The target is a putative oxoacyl-reductase from Pseudomonas, possibly just one domain of it, and the starting design is a 64-residue minibinder.

Target sequence: MVIPFDLESADPAQYHDLATMIERKVGRLDGLLHNASIIGPRTSVEHLPGEDFMQVMHVNVNATFMLTQALLPLLRRSTDASVAFTSSSVGRKGRAQWGAYGVSKFATEGLMQTLADELEGVTSVRANSINPGATRTGMRAQAYPDENPQNNPAPEDIMPVYLYLMGPDSKGINGQALNAQ

Starting design: SEEEDIELLRRILPGLSREQLEEVLREMEEQAEDEDPDFPSFVEIYRLGGGNELPPFRWRRRRR

Backbone model:
């Protein structure tokens, strides 16, 4: 199920209402994919406006945290639930000119690992991260406008790794940082 | 009820028109009615206005 949501401006009551709506439609949740994020300005740490840093951290980290927290009760109803956090190579090794985005993806890895350790051995919920890699997307084109997009796989070409991570064949994988390619 | 669901969606998505909210509700109900006992219930939240890492995934191929 794909659901639109305002990650920039949603308040705590809206996260609760979202969880209520999902409960009304499905009753339990077997999987949650955090696929939404913003890249923000590609600039140096020194020149990144504070407002842009705060916005990127809010969408990529704070909203991801609040979504996960609100939906955990539904995920706990499953006999095997999978939470996937979209990471990046710049969330695993810092790179110049990746400012707030890189920092936000390190925080995403930290959130995933913290949650996975809490879930281990006491729930049927698992949490992992997945780095899509260089993929033919709108976000990639924004980051690298001079790149030939045909040099990268289409989203469909990396879909099998996502289906593996969200499906039963990855049962027992928890707290891992994965790559889609 | 449908009206209760629309009021709940209006609180979740205050920037959408009633017609847009009805479309979101239809899509959610269609996906929930696609009852394959061998296929898990997955949720993907996407950002209004774009900026997703990947296009929204289609977890199921069939419609009924």
């Amino acid at each position: 199920m794909v659901i639109p949501f305002d990650l920039e401006s949603a308040d705590p009551a809206q996260y609760h209402d979202l969880a209520t709506m999902i409960e009304r439609k499905v009753g339990r949740l077997d999987g949650l994919l955090h696929n939404a994020s913003i890249i923000g300005p590609r600039t140096s740490v020194e020149h990144l406006p504070g407002e842009d840093f705060m916005q990127v951290m809010h969408v990529n980290v704070n909203a991801t945290f609040m979504l996960t927290q609100a939906l955990l009760p539904l995920l706990r109803r499953s006999t095997d639930a999978s939470v996937a956090f979209t990471s990046s190579s710049v969330g695993r090794k810092g790179r110049a000119q990746w400012g707030a985005y890189g920092v936000s993806k390190f925080a995403t890895e930290g959130l995933m690992q913290t949650l996975a350790d809490e879930l281990e051995g006491v729930t049927s919920v698992r949490a992992n991260s997945i780095n899509p890699g260089a993929t033919r997307t709108g976000m990639r084109a924004q980051a690298y406008p001079d790149e030939n997009p045909q040099n990268n796989p289409a989203p469909e070409d990396i879909m099998p790794v996502y289906l593996y991570l969200m499906g039963p064949d990855s049962k027992g994988i928890n707290g891992q940082a994965l790559n889609a390619q | 009820s449908e009206e209760e669901d629309i009021e709940l969606l209006r609180r979740i998505l205050p920037g959408l028109s009633r017609e847009q909210l009805e479309e979101v509700l239809r899509e959610m109900e269609e996906q929930a009615e696609d009852e394959d006992p061998d296929f898990p219930s997955f949720v993907e939240i996407y950002r209004l206005g774009g900026g997703n890492e990947l296009p929204p995934f289609r977890w199921r191929r069939r419609r009924r």

The binder grips the target in three regions. Its two helices lie against the target's N-terminal strand and the helix running through Met21, Arg24 and Lys25. Its single strand, residues 42 to 47, slots between two target strands, making backbone hydrogen bonds to Met1, Ile3 and Phe5 on one side and Gly31 and Leu33 on the other. Its tail then passes target Asn35 and lays Leu54, Phe57 and Trp59 on a hydrophobic surface around target Tyr162.

All structures here, and all verdicts on whether binding rises, falls or holds, are computed rather than measured. Each trial is compared with the parent sequence, the best design up to that point.

## Trial 1: position 24

Against the target, p.Val24Ile is predicted to make for an essentially unchanged binder. Valine, in the binder's second helix, rests against target Pro4, and isoleucine does the same. The extra carbon finds no new partner, and the parent sequence stays.

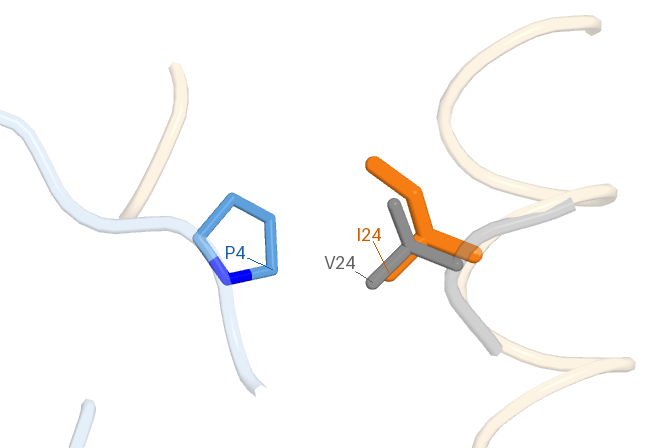
Close-up of p.Val24Ile beside target Pro4, with the old side chain in gray, the new one in orange and the target in blue. Throughout, dashed lines are the polar contacts of just the one model drawn; some don't hold up in repeat predictions, and the text doesn't count them.

## Trial 2: position 5

Predicted affinity for the p.Asp5Arg variant drops sharply. In the binder's first helix, Asp5 touches target Met21 and forms salt bridges with target Arg24 and Lys25. Arginine would bring a positive charge to this positive pair, so repulsion is a likely cause. The variant cannot be placed reliably on the target, leaving its contacts unknown, and it is discarded.

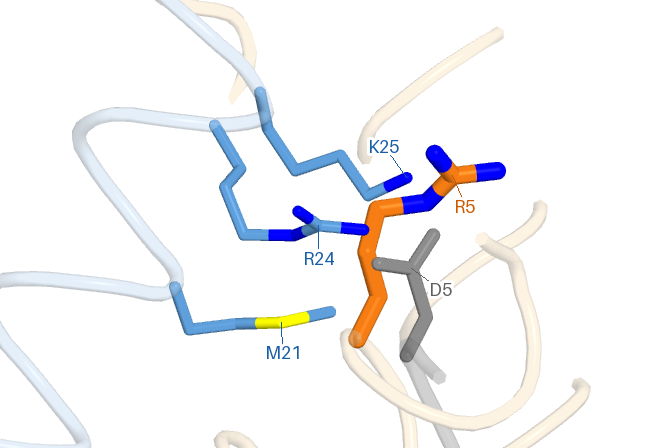
Close-up of p.Asp5Arg, laid onto the parent's pose, with target Met21, Arg24 and Lys25.

## Trial 3: positions 31 and 53

For the binder carrying p.Gln31Met/p.Glu53Asp, predicted association is about on par with the parent sequence. In the second helix, methionine gives up glutamine's hydrogen bond to the backbone of target Val2, but keeps target Met1 and adds Val26. In the tail, the shorter aspartate retains hydrogen bonds to target Ser37 and Tyr101 and a salt bridge to Lys105, while losing Asn35 and Met139. The mutations may each be harmless or may cancel. Neither is kept.

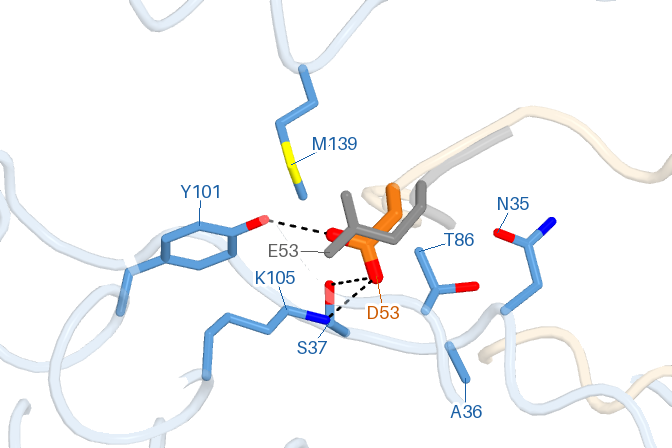
Close-up of p.Glu53Asp with target Asn35, Ser37, Tyr101, Lys105 and Met139.

## Trial 4: position 46

If the binder undergoes p.Tyr46Gln, its complex is expected to form more readily. Tyrosine, on the binder's strand, lies across target Val2, Ile3 and Pro4. Glutamine touches only Val2 but preserves the backbone hydrogen bonds to Ile3 and Phe5, and nearby binder Leu48 picks up target Asp6. The contacts do not clearly explain the gain, though a slimmer side chain may let the strand settle more easily. This variant becomes the parent sequence.

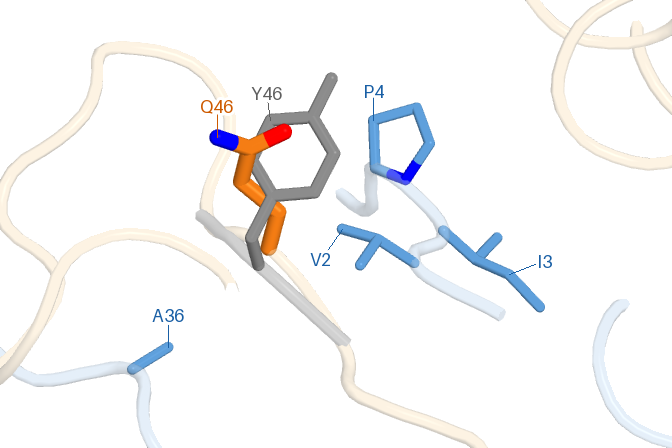
Close-up of p.Tyr46Gln with target Val2, Ile3 and Pro4.

## Trial 5: position 42

Against the target, p.Phe42Ile makes for a better binder in the predictions. At the start of the binder's strand, isoleucine keeps phenylalanine's backbone pairing with target Met1 and its contacts with Gly31 and Met166, dropping only Asp30. Elsewhere, binder Trp59 gains target Tyr162. Beta-branched residues favor strand geometry, which may be the advantage here. The parent sequence now carries Ile42 and Gln46.

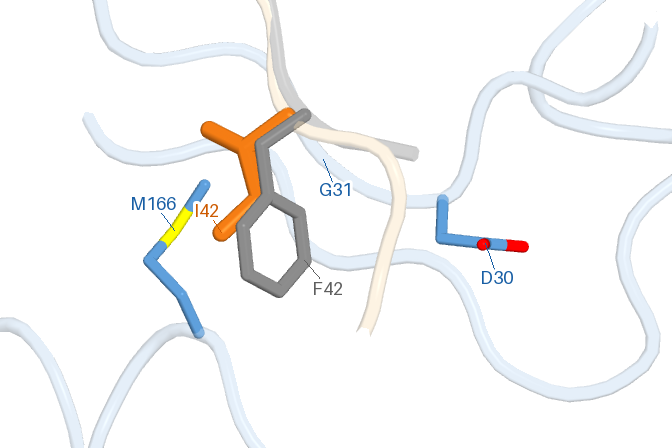
Close-up of p.Phe42Ile with target Asp30, Gly31 and Met166.

## Trial 6: position 5

Predicted affinity for the p.Asp5Ala variant falls steeply. The salt bridges to target Arg24 and Lys25 vanish, and alanine only grazes target Met21. Since alanine adds neither bulk nor positive charge, repulsion cannot be the whole story at this position: the acid itself appears to matter. Asp5 stays.

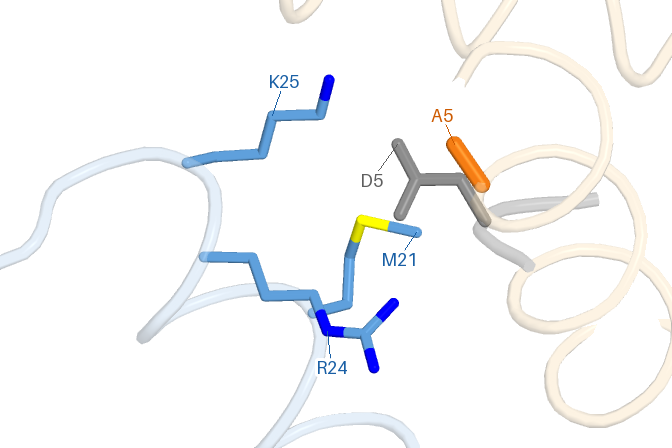
Close-up of p.Asp5Ala with target Met21, Arg24 and Lys25.

## Trial 7: position 48

For the binder carrying p.Leu48Ala, modelled association is disfavored relative to the parent sequence. Leu48, just past the binder's strand, makes a backbone hydrogen bond to target Phe5 and touches Phe5 and Asp6. Alanine keeps the Phe5 interactions but cannot reach Asp6, and binder Asn52 loses target Asn35. Leucine probably helps seat the end of the strand, and it is retained.

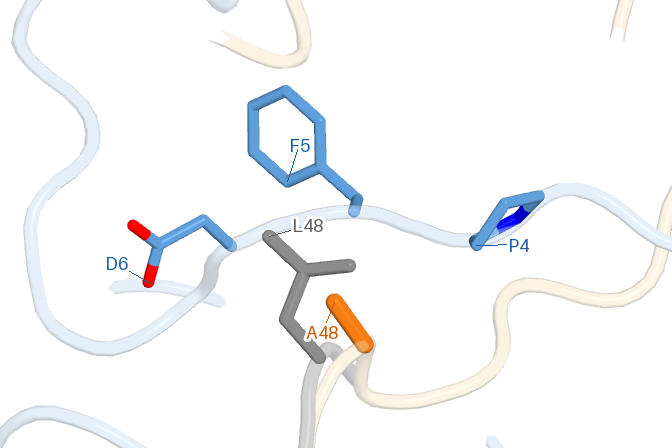
Close-up of p.Leu48Ala with target Pro4, Phe5 and Asp6.

## Trial 8: position 24

If the current parent sequence undergoes p.Val24Ile, its complex is expected to form about as readily. As in trial 1, either side chain meets only target Pro4. The intervening changes in the binder's strand have not altered this site's indifference, and the mutation is not adopted.

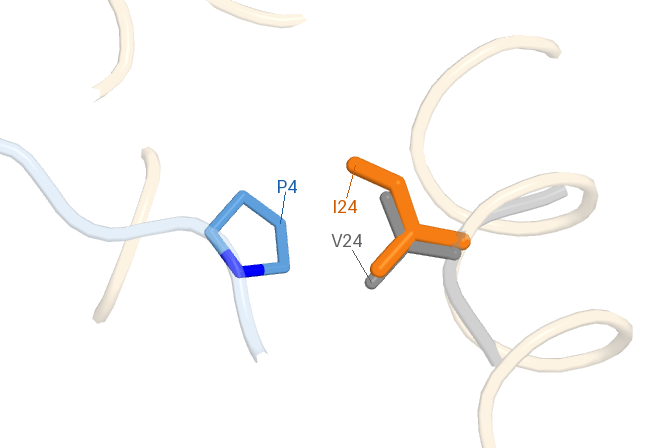
Close-up of p.Val24Ile with target Pro4.

## Trial 9: positions 24 and 48

Against the target, p.Val24Ile/p.Leu48Ala is computed to make for a worse binder. Ile24 still meets target Pro4, while Ala48 keeps its backbone bond to target Phe5 but loses leucine's packing with Phe5 and Asp6. Trials 7 and 8 tested these mutations separately and point to Ala48 as the cause. The pair is set aside.

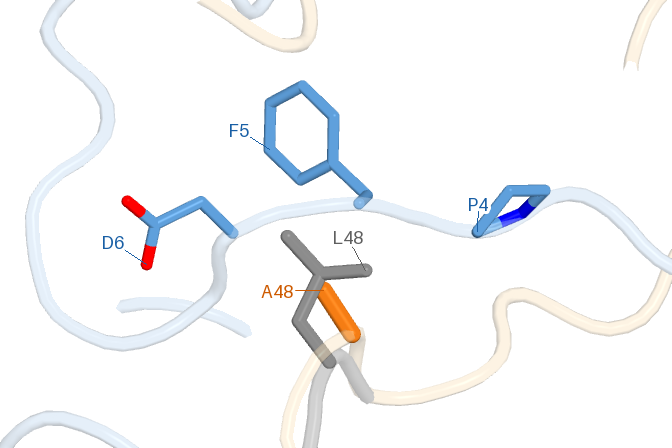
Close-up of p.Leu48Ala with target Pro4, Phe5 and Asp6.

## Trial 10: positions 48 and 60

Predicted affinity for the p.Leu48Ala/p.Arg60Pro variant stays about the same. Ala48 again loses target Asp6. In the binder's tail, Arg60 has no stable partner, whereas proline settles against target Leu163. Because Ala48 alone is unfavorable, proline appears to make up the deficit, perhaps by adding a hydrophobic contact and stiffening the tail. The parent sequence is unchanged.

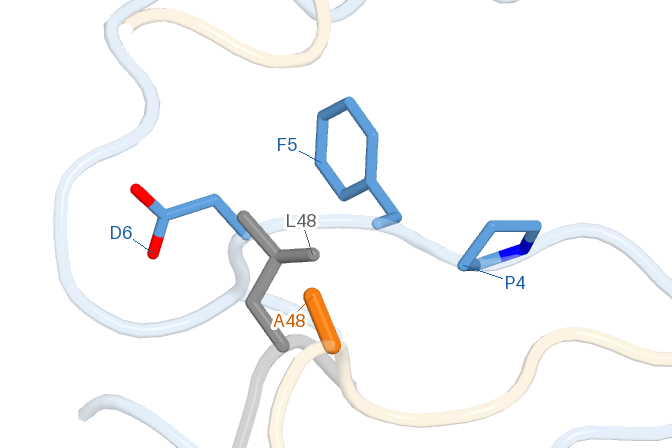
Close-up of p.Leu48Ala with target Pro4, Phe5 and Asp6.

## Trial 11: positions 44 and 58

For the binder carrying p.Glu44Asp/p.Arg58Gln, predicted association is less favorable than for the parent sequence. Glu44 reaches from the binder's strand past target Val2 and Leu33 to hydrogen-bond with Asn35. Aspartate has the same charge but is a carbon shorter, and keeps only the backbone pairing with target Met1 and Ile3. Binder residue 58 merely brushes target Met159 before and after. Lost reach at 44 is the likelier cause, though this trial cannot separate the two. Neither is kept.

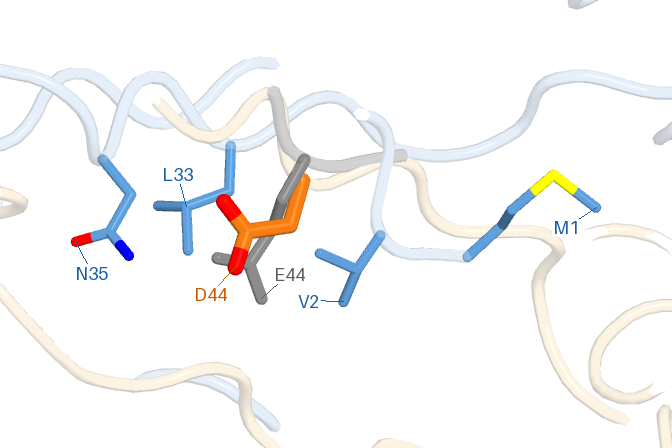
Close-up of p.Glu44Asp with target Met1, Val2, Leu33 and Asn35.

## Trial 12: position 28

If the binder undergoes p.Met28Phe, its complex is expected to form less readily. Met28, in the second helix, nestles among target Met1, Ile3, Met21 and Lys25. Phenylalanine keeps these and adds Ile22 and Val26, while binder Ile12 loses target Met21. More contacts need not mean a better fit: the rigid ring may crowd a space that flexible methionine fills comfortably. Met28 stays.

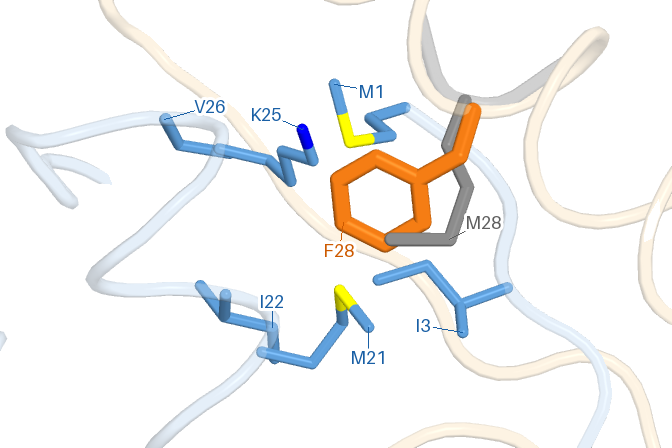
Close-up of p.Met28Phe with target Met1, Ile3, Met21, Ile22, Lys25 and Val26.

## Trial 13: positions 5 and 48

Against the target, p.Asp5Gln/p.Leu48Phe is predicted to make for a far worse binder. Gln5 replaces the salt bridges to target Arg24 and Lys25 with a hydrogen bond to Lys25. Phe48 keeps the backbone bond to target Phe5 but, despite its size, loses leucine's packing with Phe5 and Asp6. Earlier trials make the lost charge the main suspect, but both mutations could contribute. The variant is discarded.

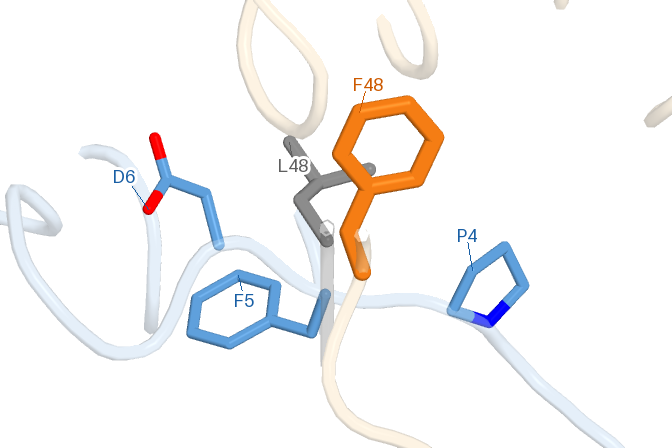
Close-up of p.Leu48Phe with target Pro4, Phe5 and Asp6.

## Trial 14: positions 24 and 60

Predicted affinity for the p.Val24Ile/p.Arg60Pro variant goes up. Ile24 keeps valine's contact with target Pro4, and Pro60 reaches target Leu163, which arginine did not hold. Binder Phe39 also gains target Gly167 while giving up a backbone hydrogen bond to Arg28. Ile24 alone is neutral in this same parent, so the gain probably comes from Pro60, in agreement with trial 10. Both mutations enter the parent sequence.

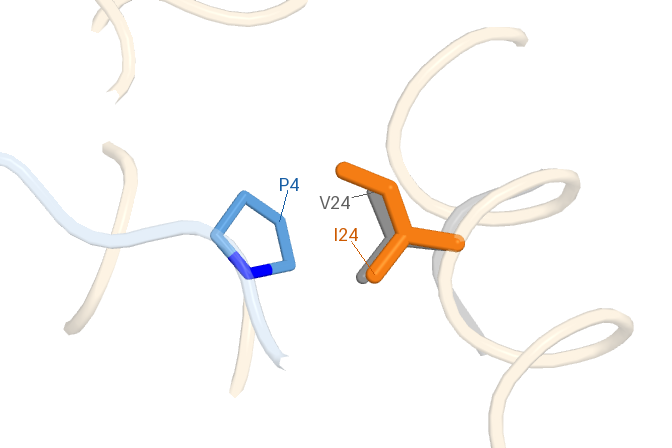
Close-up of p.Val24Ile with target Pro4.

## Trial 15: position 44

For the binder carrying p.Glu44Phe, computed association is strongly disfavored relative to the parent sequence. Phenylalanine preserves the backbone pairing and the contacts with target Val2 and Leu33, but cannot replace glutamate's hydrogen bond to Asn35. Aspartate lost that bond too, suggesting that this site needs both length and a polar tip. The ring's bulk may add to the cost. Glu44 stays.

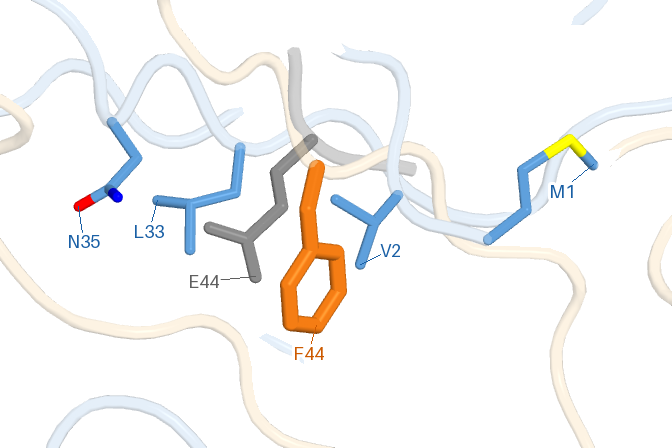
Close-up of p.Glu44Phe with target Met1, Val2, Leu33 and Asn35.

## Trial 16: position 55

If the binder undergoes p.Pro55Gly, its complex is expected to form about as readily. Proline, in the tail, leans on target Pro155; glycine loses this and only skims target Asn35. Neither that contact nor proline's rigidity seems important here. The parent sequence stands.

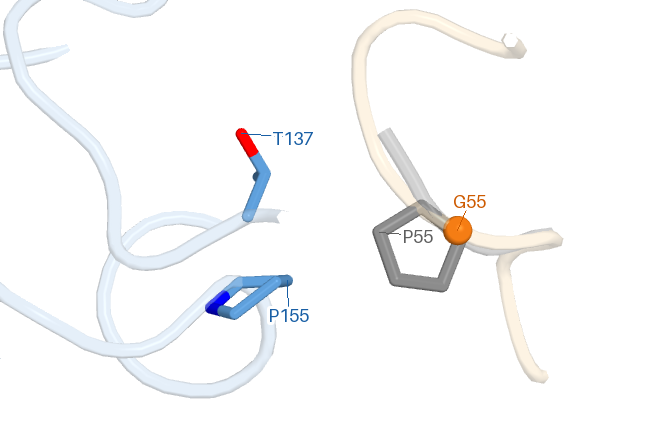
Close-up of p.Pro55Gly with target Thr137 and Pro155.

## Trial 17: position 53

Against the target, p.Glu53Pro leaves the binder roughly unchanged in the predictions. Glutamate's backbone bond to target Asn35, hydrogen bonds to Ser37 and Tyr101, and salt bridge to Lys105 all disappear. Proline simply rests against target Asn35, Ala36 and Met139. The contacts do not explain this tolerance, although polar bonds can yield little net benefit once the cost of shedding water is paid. The mutation is not adopted.

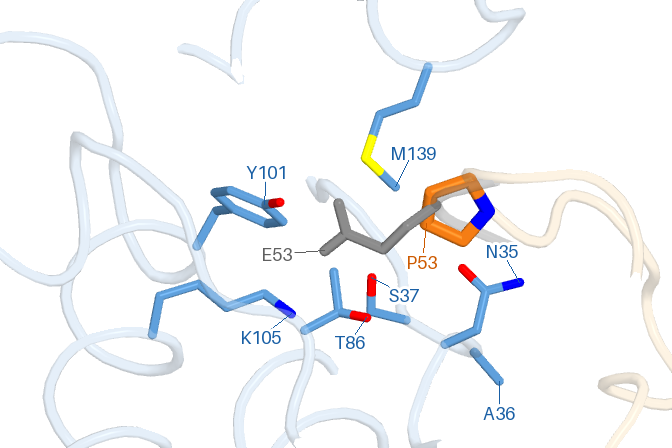
Close-up of p.Glu53Pro with target Asn35, Ser37, Tyr101, Lys105 and Met139.

## Trial 18: position 5

Predicted affinity for the p.Asp5Gln variant drops a long way. Glutamine hydrogen-bonds to target Lys25, but the salt bridges to Arg24 and Lys25 are gone. A neutral polar group seems no substitute for the charge, and this mutation alone could account for the result of trial 13. Asp5 stays.

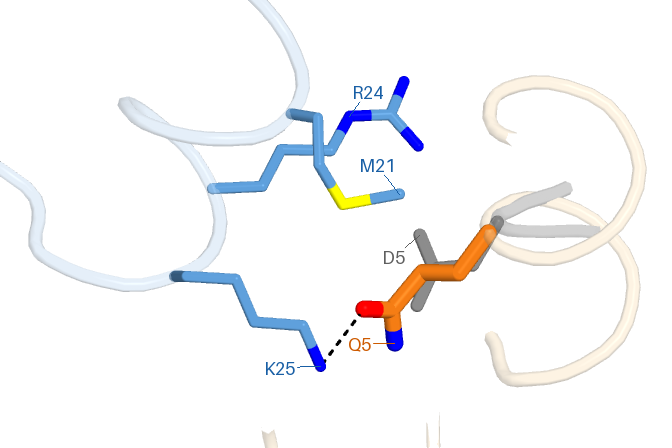
Close-up of p.Asp5Gln with target Met21, Arg24 and Lys25.

## The final design

The best design is that of trial 14, carrying p.Val24Ile/p.Phe42Ile/p.Tyr46Gln/p.Arg60Pro. Its interface is modelled with confidence, and it is predicted to bind far better than the starting design.

Final sequence: SEEEDIELLRRILPGLSREQLEEILREMEEQAEDEDPDFPSIVEIQRLGGGNELPPFRWPRRRR

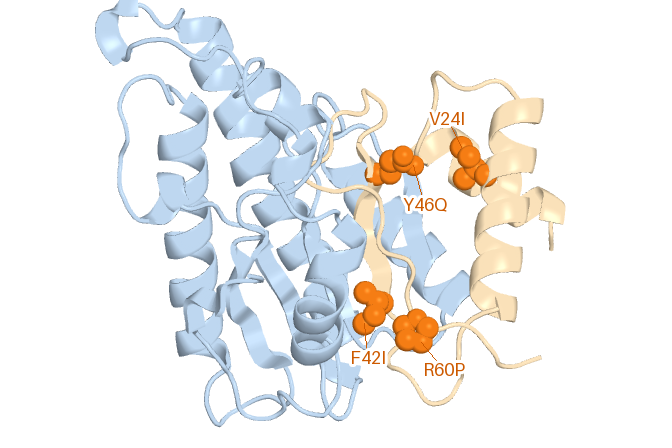
The whole final complex, with the target in pale blue, the binder in pale orange and the side chains that differ from the start as orange spheres.

## What this target wants

The predictions favor, above all, aspartate at binder position 5, facing target Arg24 and Lys25; the positive, small and neutral polar replacements all fare much worse. Along the inserted strand they favor intact backbone pairing, isoleucine at 42, glutamate at 44 to reach target Asn35, and glutamine at 46, followed by leucine at 48 beside target Phe5 and Asp6. They also favor flexible methionine at 28 and, on evidence from paired mutations, proline at 60 against target Leu163.

Binder Leu8, Ile12, Val43, Leu54, Phe57 and Trp59 supply much of the modelled hydrophobic contact, but their importance is untested. Positions 24, 53 and 55 tolerate the substitutions tried. The predictions argue against removing the charge at 5, shortening the side chain at 48 or probably at 44, and placing aromatic rings at 28, 42, 44 or 46.